# Fitting a nanobody to a PUA domain

This site posed a mixed chemical problem. Nonpolar side chains, which favor burial, lay beside small polar residues and exposed backbone groups, which need hydrogen-bond partners once water is displaced. The target was the PUA domain of the probable tRNA pseudouridine synthase B from Thermoplasma volcanium, and the binder was a nanobody.

Target sequence: YPKIVAKKSAVENIAHGSDLYVGGVKLIDGNFQKGDRVCVLSEDNELLGTGIARCDSSNLFMKVVDFDHIFVEAKHG

Starting nanobody: QVQLVETGGGLVQPGGSLRLSCTASGFTLKTYNLYWVRQAPGKGLEWLSGINVADGSTSYARSVKGRFTISRDNAKNTLYLQMNSLQPDDTAVYFCVKLVYNPSTNIYRLYWGQGTQVTVSS

Here is the predicted structure of the unmutated complex.
């Protein structure tokens, strides 16, 4: 799948169930169109989640990824 | 290195208007998708508007549609945001953002300007 690297500032939000928005994107490795399956990684290349792209990689706006699986746990106990 | 500079921010009364400018150096604006994004005090980043490089089409967030107009002047290498009917809730730092694609690496990156403060207050 195309890979989206999230900023560190977005990781905790993703862990609490938030989708990925433009402000949380650091970079995109590969090409995708709206509706494509993508994976979202931390800056350390750890898988945060997978989901469906809500925009094209060439034209970002608002929500970028609508997660259907999140693999990172919230750190608040 | 930051090569986007926003200007035109300031203090304005409710109902007023401002035009923000984003000037690029070292590259040509017409070759990139460009956006305006803002961050209100204590809030996250809000995408406002964009221009698509392929066809020049524009898009707007619902919160600003009809009040804000994105445009660019390729001869001056400048992106604009015309803001009308400003309200206190529009108070924020406004950023110009470009999306850069490197075909050799197949990577897209976002580059942000420094931001310009807009304050809407009586």

All structures and binding outcomes here were computed, and none was measured in an assay. Numbering is sequential along each chain and follows no antibody scheme.

In the starting model, the binder's CDR3 loop ran along the target from V25 to N31. All three CDR loops met the target loop spanning S57 to M62, and the framework added nonpolar contact. Every replacement was made in the binder, on the running best, which began as the starting design.

## Round 1: Positions 35 and 99

Y to D at position 35, with L to V at position 99, was predicted to weaken binding greatly. Binder Y35 had touched target L60 and hydrogen-bonded to its backbone, while binder L99 lay against target S58 and L60. The variant could not be placed reliably. A charge beside leucine may have been costly, but the two effects were not separated.

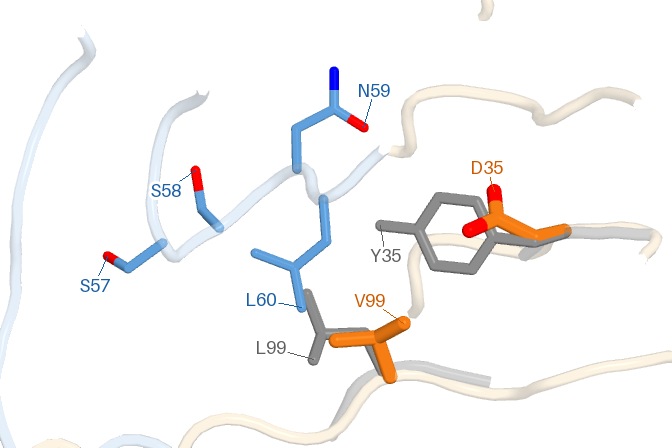
Y to D at position 35 and L to V at position 99, overlaid on the earlier pose, with old side chains gray, new ones orange and target S57 to L60 blue. These views use one predicted model apiece and draw its polar contacts as dashes; only those that persist from model to model count as bonds in the text.

## Round 2: Positions 33 and 35

N to Y at position 33 and Y to N at position 35 were together expected to reduce affinity. The original CDR1 residues had hydrogen-bonded to the target backbone at S58 and L60, respectively. No dependable complex emerged to show what became of those bonds.

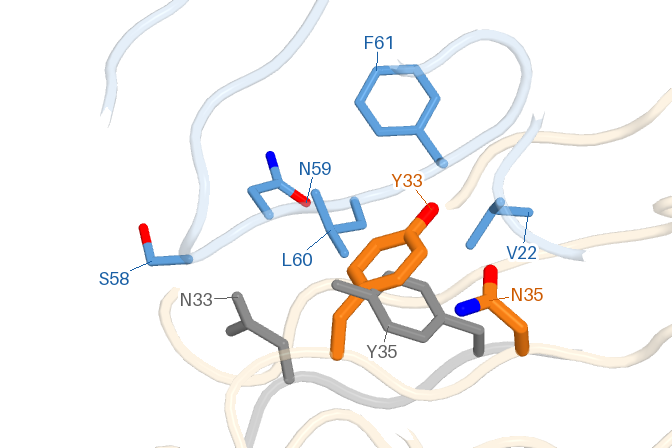
N to Y at position 33 and Y to N at position 35, with target V22 and S58 to F61.

## Round 3: Positions 33 and 35

Pairing N to L at position 33 with Y to W at position 35 was predicted to impair binding severely. Leucine's side chain could not reproduce the hydrogen bond to target S58, and tryptophan may have crowded target L60. With the pose uncertain, either explanation remained an inference.

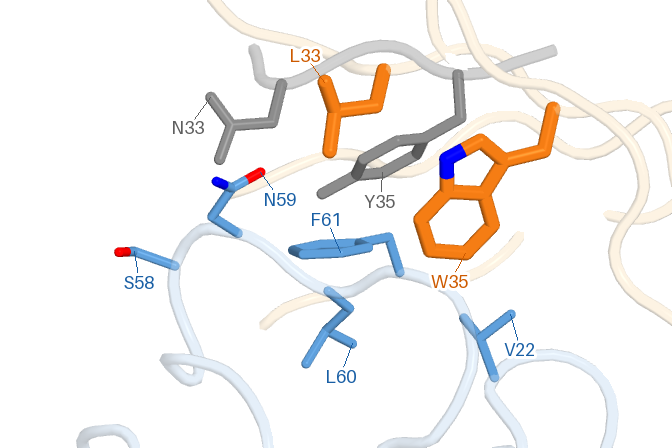
N to L at position 33 and Y to W at position 35, with target V22 and S58 to F61.

## Round 4: Position 108

Y to N at position 108 was expected to reduce affinity sharply. This CDR3 tyrosine had rested against target I28, N31, S57 and S58, hydrogen-bonded to N31 and S57, and paired its backbone with that of I28. Asparagine was probably too short to bridge these segments, and the variant had no well-defined placement.

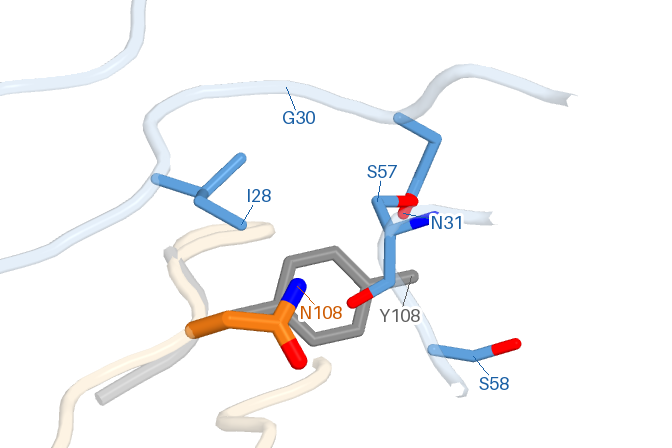
Y to N at position 108, with target I28, G30, N31, S57 and S58.

## Round 5: Position 35

Y to L at position 35 was predicted to strengthen binding greatly, and this variant became the running best. Leucine gave up the hydrogen bond to target L60 and only grazed target V22 and L60. Binder Y32 gained contact with target S58, binder N33 moved its hydrogen bond from target S58 to N59, and binder R109 lost contact with target L27.

A modest nonpolar side chain may have let CDR1 settle more comfortably. That would also fit the earlier results with polar D and N and bulky W, although those came with other replacements.

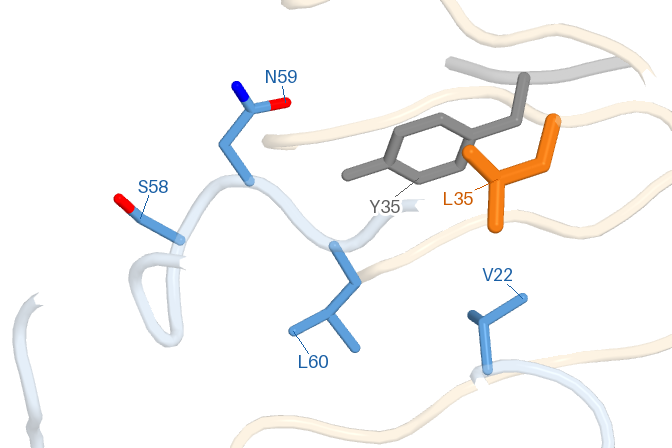
Y to L at position 35, with target V22, S58, N59 and L60.

## Round 6: Position 29

L to E at position 29 was expected to enhance affinity and was carried forward. Neither residue at this CDR1 position made lasting contact with the target, so the interface did not explain the gain.

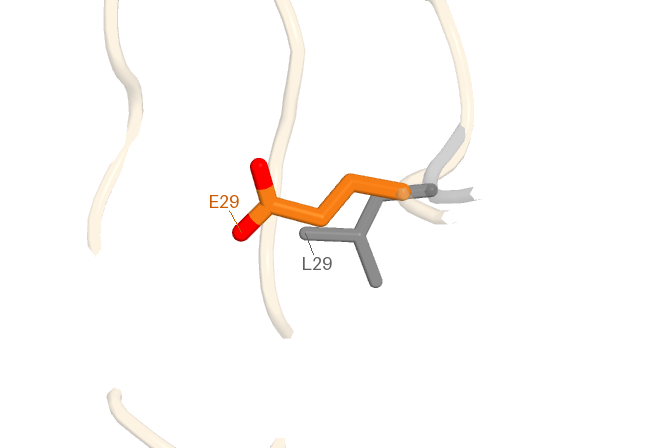
L to E at position 29, with no target residue near enough to be drawn.

## Round 7: Position 110

With L to G at position 110, binding was predicted to weaken greatly. The leucine had covered target V25 and L60, and the variant found no reliable pose. Glycine probably left this nonpolar patch uncovered and may also have loosened CDR3.

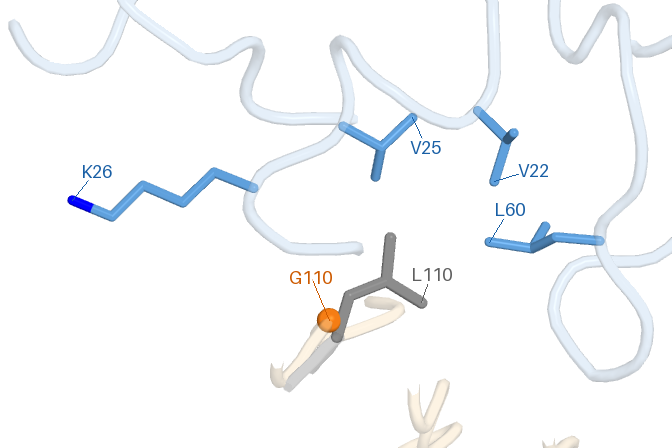
L to G at position 110, overlaid on the earlier pose, with target V22, V25, K26 and L60.

## Round 8: Positions 99 and 100

L to V at position 99, with V to I at position 100, was predicted to impair binding severely. Binder V99 still touched target L60 but no longer reached S58, while position 100 made no persistent contact before or after. Shorter reach at 99 was a plausible cause, though the pair did not isolate it.

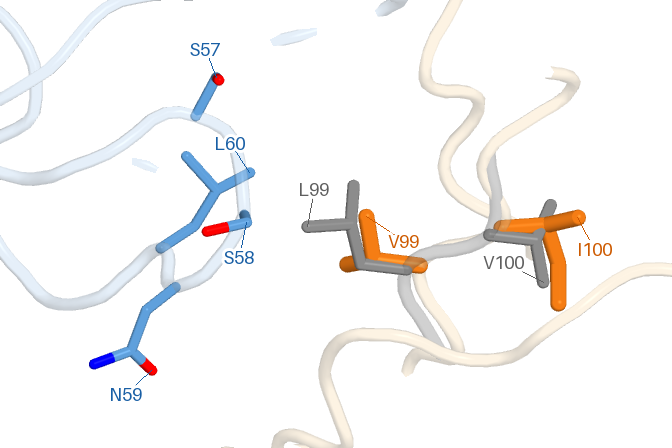
L to V at position 99 and V to I at position 100, with target S57 to L60.

## Round 9: Positions 32 and 52

Y to M at position 32 and N to Y at position 52 were jointly predicted to improve binding, and both entered the running best. Methionine preserved the contact with target S58. In CDR2, where asparagine had touched target N59, tyrosine covered S58 as well. The broader ring may have helped, but neither replacement could be credited alone.

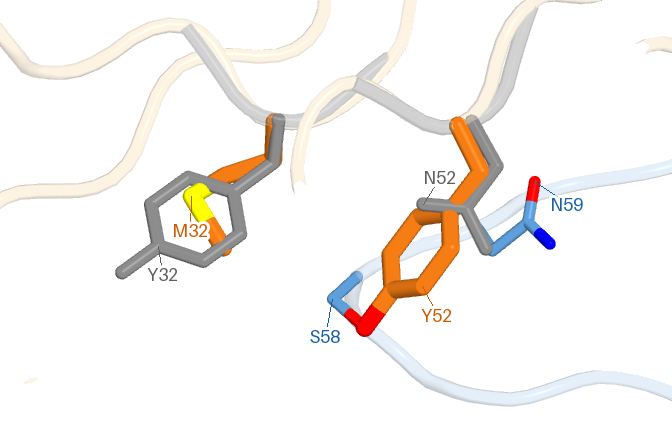
Y to M at position 32 and N to Y at position 52, with target S58 and N59.

## Round 10: Position 33

N to G at position 33 left expected affinity about the same and was not kept. In the running best, the asparagine hydrogen-bonded to target N59 and the backbone of L60, whereas glycine made no lasting contact. Those bonds may have done little more than repay the cost of removing water from the polar groups.

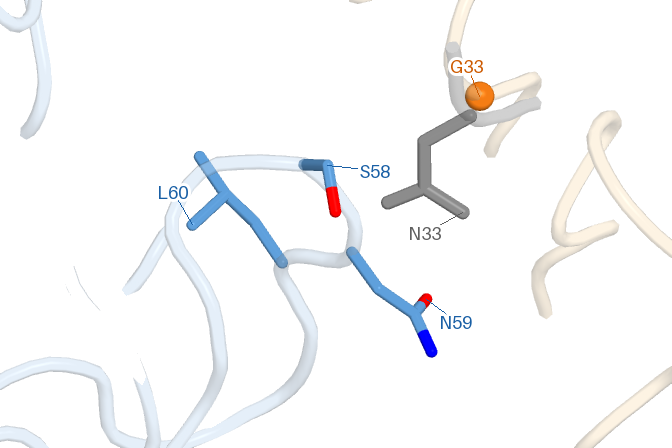
N to G at position 33, with target S58, N59 and L60.

## Round 11: Positions 99 and 106

L to W at position 99, together with N to H at position 106, was expected to reduce affinity greatly. Binder L99 had fitted against target S58 and L60, and binder N106 had hydrogen-bonded to target G30 and N31. Either ring could have disturbed the fit, but the modelled complex was too uncertain to tell.

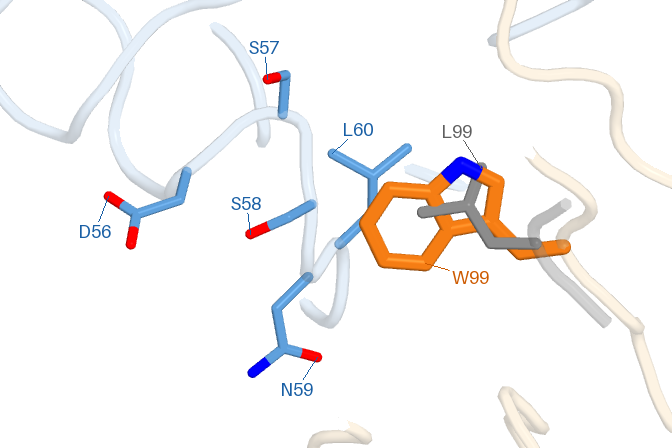
L to W at position 99, with target D56 to L60.

## Round 12: Position 99

After L to M at position 99, predicted binding was essentially unchanged, and the running best kept leucine. Methionine maintained contact with target S58 and L60, although binder R109 lost its contact with target L27, which had returned by this stage. A flexible nonpolar chain with enough reach appeared to be an adequate substitute.

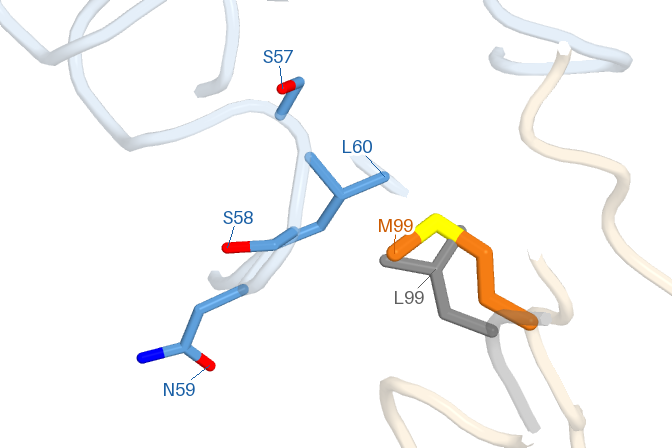
L to M at position 99, with target S57 to L60.

## Round 13: Positions 52 and 110

Combining Y to I at position 52 with L to I at position 110 was predicted to weaken binding sharply. The tyrosine had covered target S58 and N59, and the leucine target V25 and L60. Isoleucine branches close to the backbone and may have fitted either place poorly, but no trustworthy pose showed which.

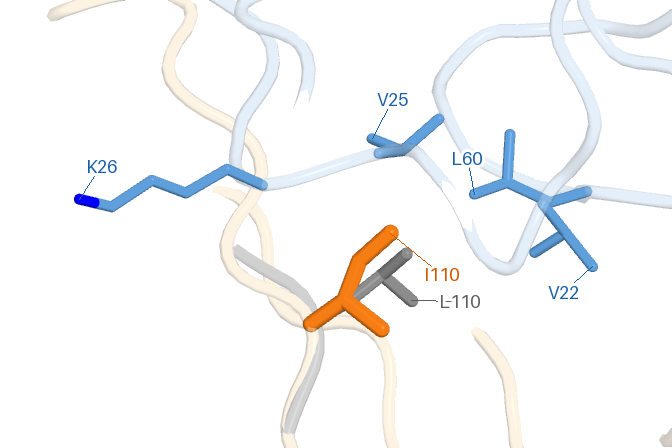
L to I at position 110, overlaid on the earlier pose, with target V22, V25, K26 and L60.

## Round 14: Position 106

N to I at position 106 was predicted to impair binding greatly. Asparagine had paired its backbone with target G30 and hydrogen-bonded to N31. Isoleucine instead lay against target L27, I28 and D29, pairing its backbone with I28. This suggested that losing a polar anchor had slid CDR3 into a less favorable alignment along the strand.

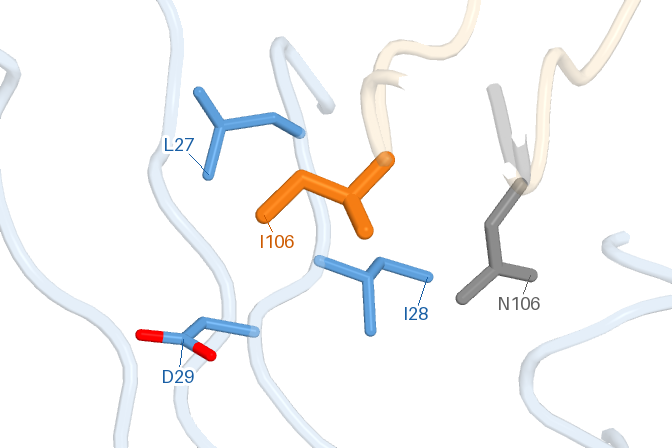
N to I at position 106, with the old binder overlaid on the new pose beside target L27, I28 and D29.

## Round 15: Position 59

S to Q at position 59 made little difference to expected affinity and was not carried forward. The binder's serine had only brushed target F61, while the longer glutamine rested against it. Fuller contact evidently did not guarantee a predicted gain.

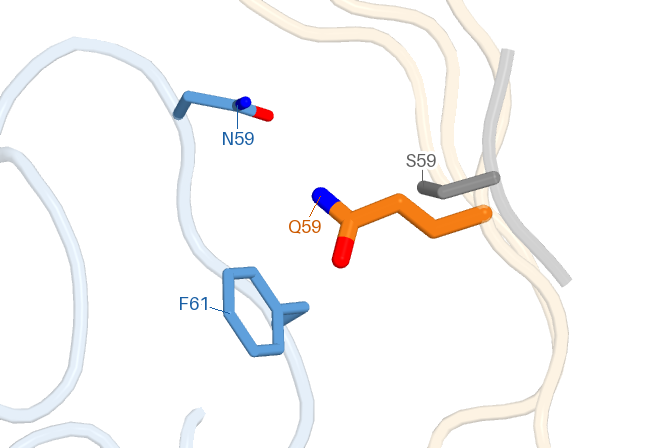
S to Q at binder position 59, with target N59 and F61.

## Round 16: Position 52

Y to F at position 52 was expected to reduce affinity greatly. The ring that had covered target S58 and N59 lost only its hydroxyl, yet the variant could not be positioned with confidence. That hydroxyl had shown no hydrogen bond to the target, so the contacts did not explain the loss. Since asparagine had also supported a defined pose, polarity may have mattered here.

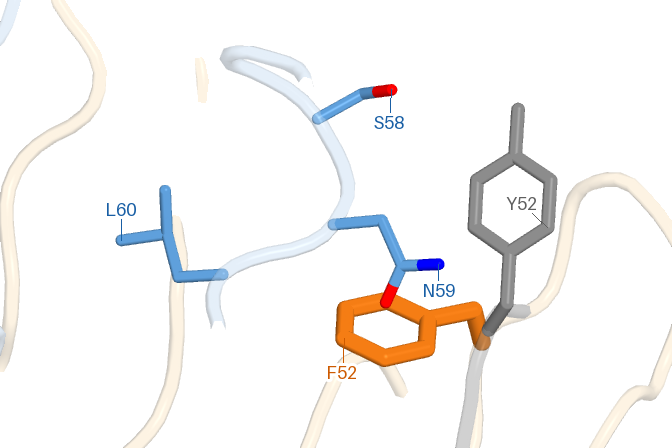
Y to F at position 52, overlaid on the earlier pose, with target S58, N59 and L60.

## Round 17: Position 108

Y to A at position 108 was predicted to weaken binding severely. Alanine lacked both the ring that had lain between target I28 and S58 and any side-chain group able to bond with target N31 or S57. No settled pose emerged, consistent with the loss of an anchor.

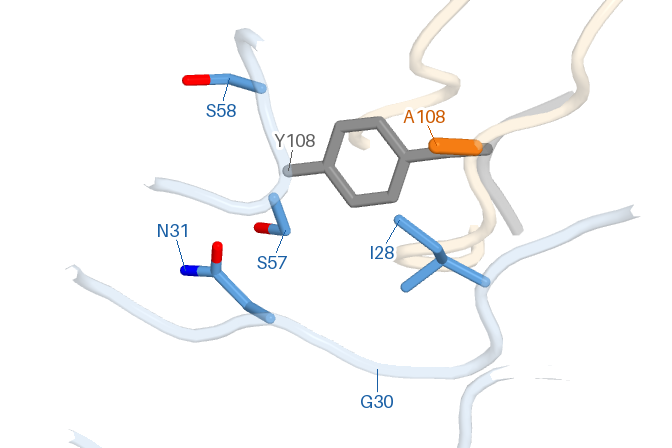
Y to A at position 108, with target I28, G30, N31, S57 and S58.

## Round 18: Position 108

With Y to I at position 108, affinity was expected to fall steeply. The tyrosine's network around target N31 and S57 gave way to an uncertain placement. Nonpolar bulk, like asparagine's polarity and alanine's small size, failed to substitute, suggesting that this position needed length, a flat ring and a hydroxyl together.

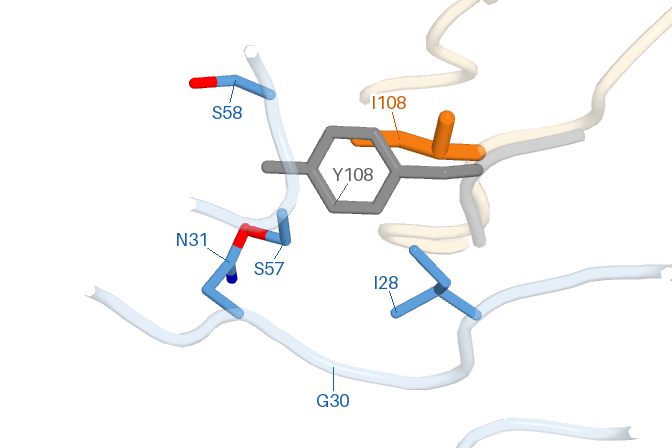
Y to I at position 108, overlaid on the earlier pose, with target I28, G30, N31, S57 and S58.

## Round 19: Position 99

L to I at position 99 was predicted to impair binding. Isoleucine lost contact with target S58 and only skimmed L60. Like valine, it branches near the backbone, which probably kept it from filling the space that leucine and methionine reached.

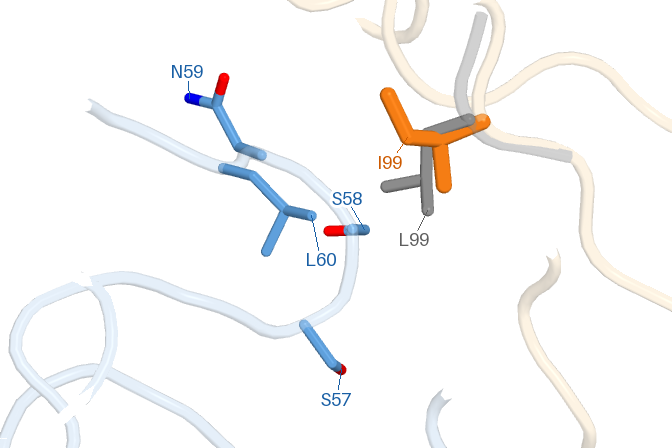
L to I at position 99, with target S57 to L60.

## The overall best design

Final nanobody: QVQLVETGGGLVQPGGSLRLSCTASGFTEKTMNLLWVRQAPGKGLEWLSGIYVADGSTSYARSVKGRFTISRDNAKNTLYLQMNSLQPDDTAVYFCVKLVYNPSTNIYRLYWGQGTQVTVSS

The best design came from round 9. It carried L to E at position 29, Y to M at position 32, Y to L at position 35 and N to Y at position 52. Together these were predicted to strengthen binding greatly over the start, and the interface was modelled with confidence.

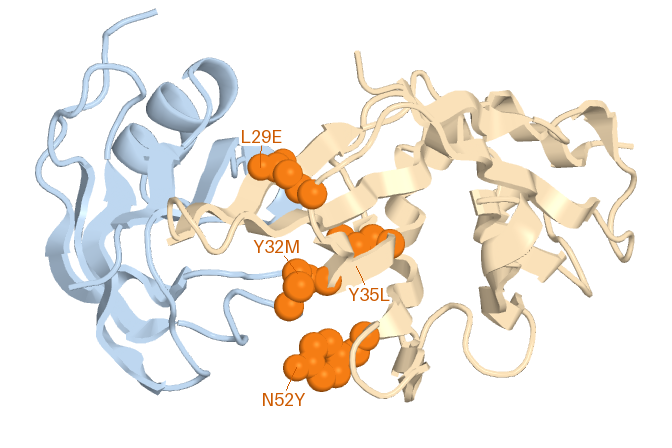
The whole final complex, with the target pale blue, the binder pale orange and side chains that differ from the start as orange spheres.

## What this target wanted from a binder

The predictions favored an interface carried by CDR3. Binder Y108 bridged the target segments around N31 and S57, polar N106 held the loop beside target G30 and N31, and nonpolar L110 covered target V25 and L60. Position 99 suited leucine or methionine, which reached both target S58 and L60. In the binder's framework, L45 and W112 met target G23 and W47 met target F61 and M62, but these were never varied.

Elsewhere in the binder, the predictions favored leucine at 35, tyrosine with its hydroxyl at 52 (introduced alongside methionine at 32) and, for no evident reason, glutamate at 29. Glycine at 33 and glutamine at 59 were tolerated. The changes to avoid were replacing Y108, putting isoleucine at 106, stripping the side chain from 110, branching near the backbone at 99 and using phenylalanine at 52. On the less certain evidence of paired replacements, the predictions also disfavored small polar or very bulky residues at 35.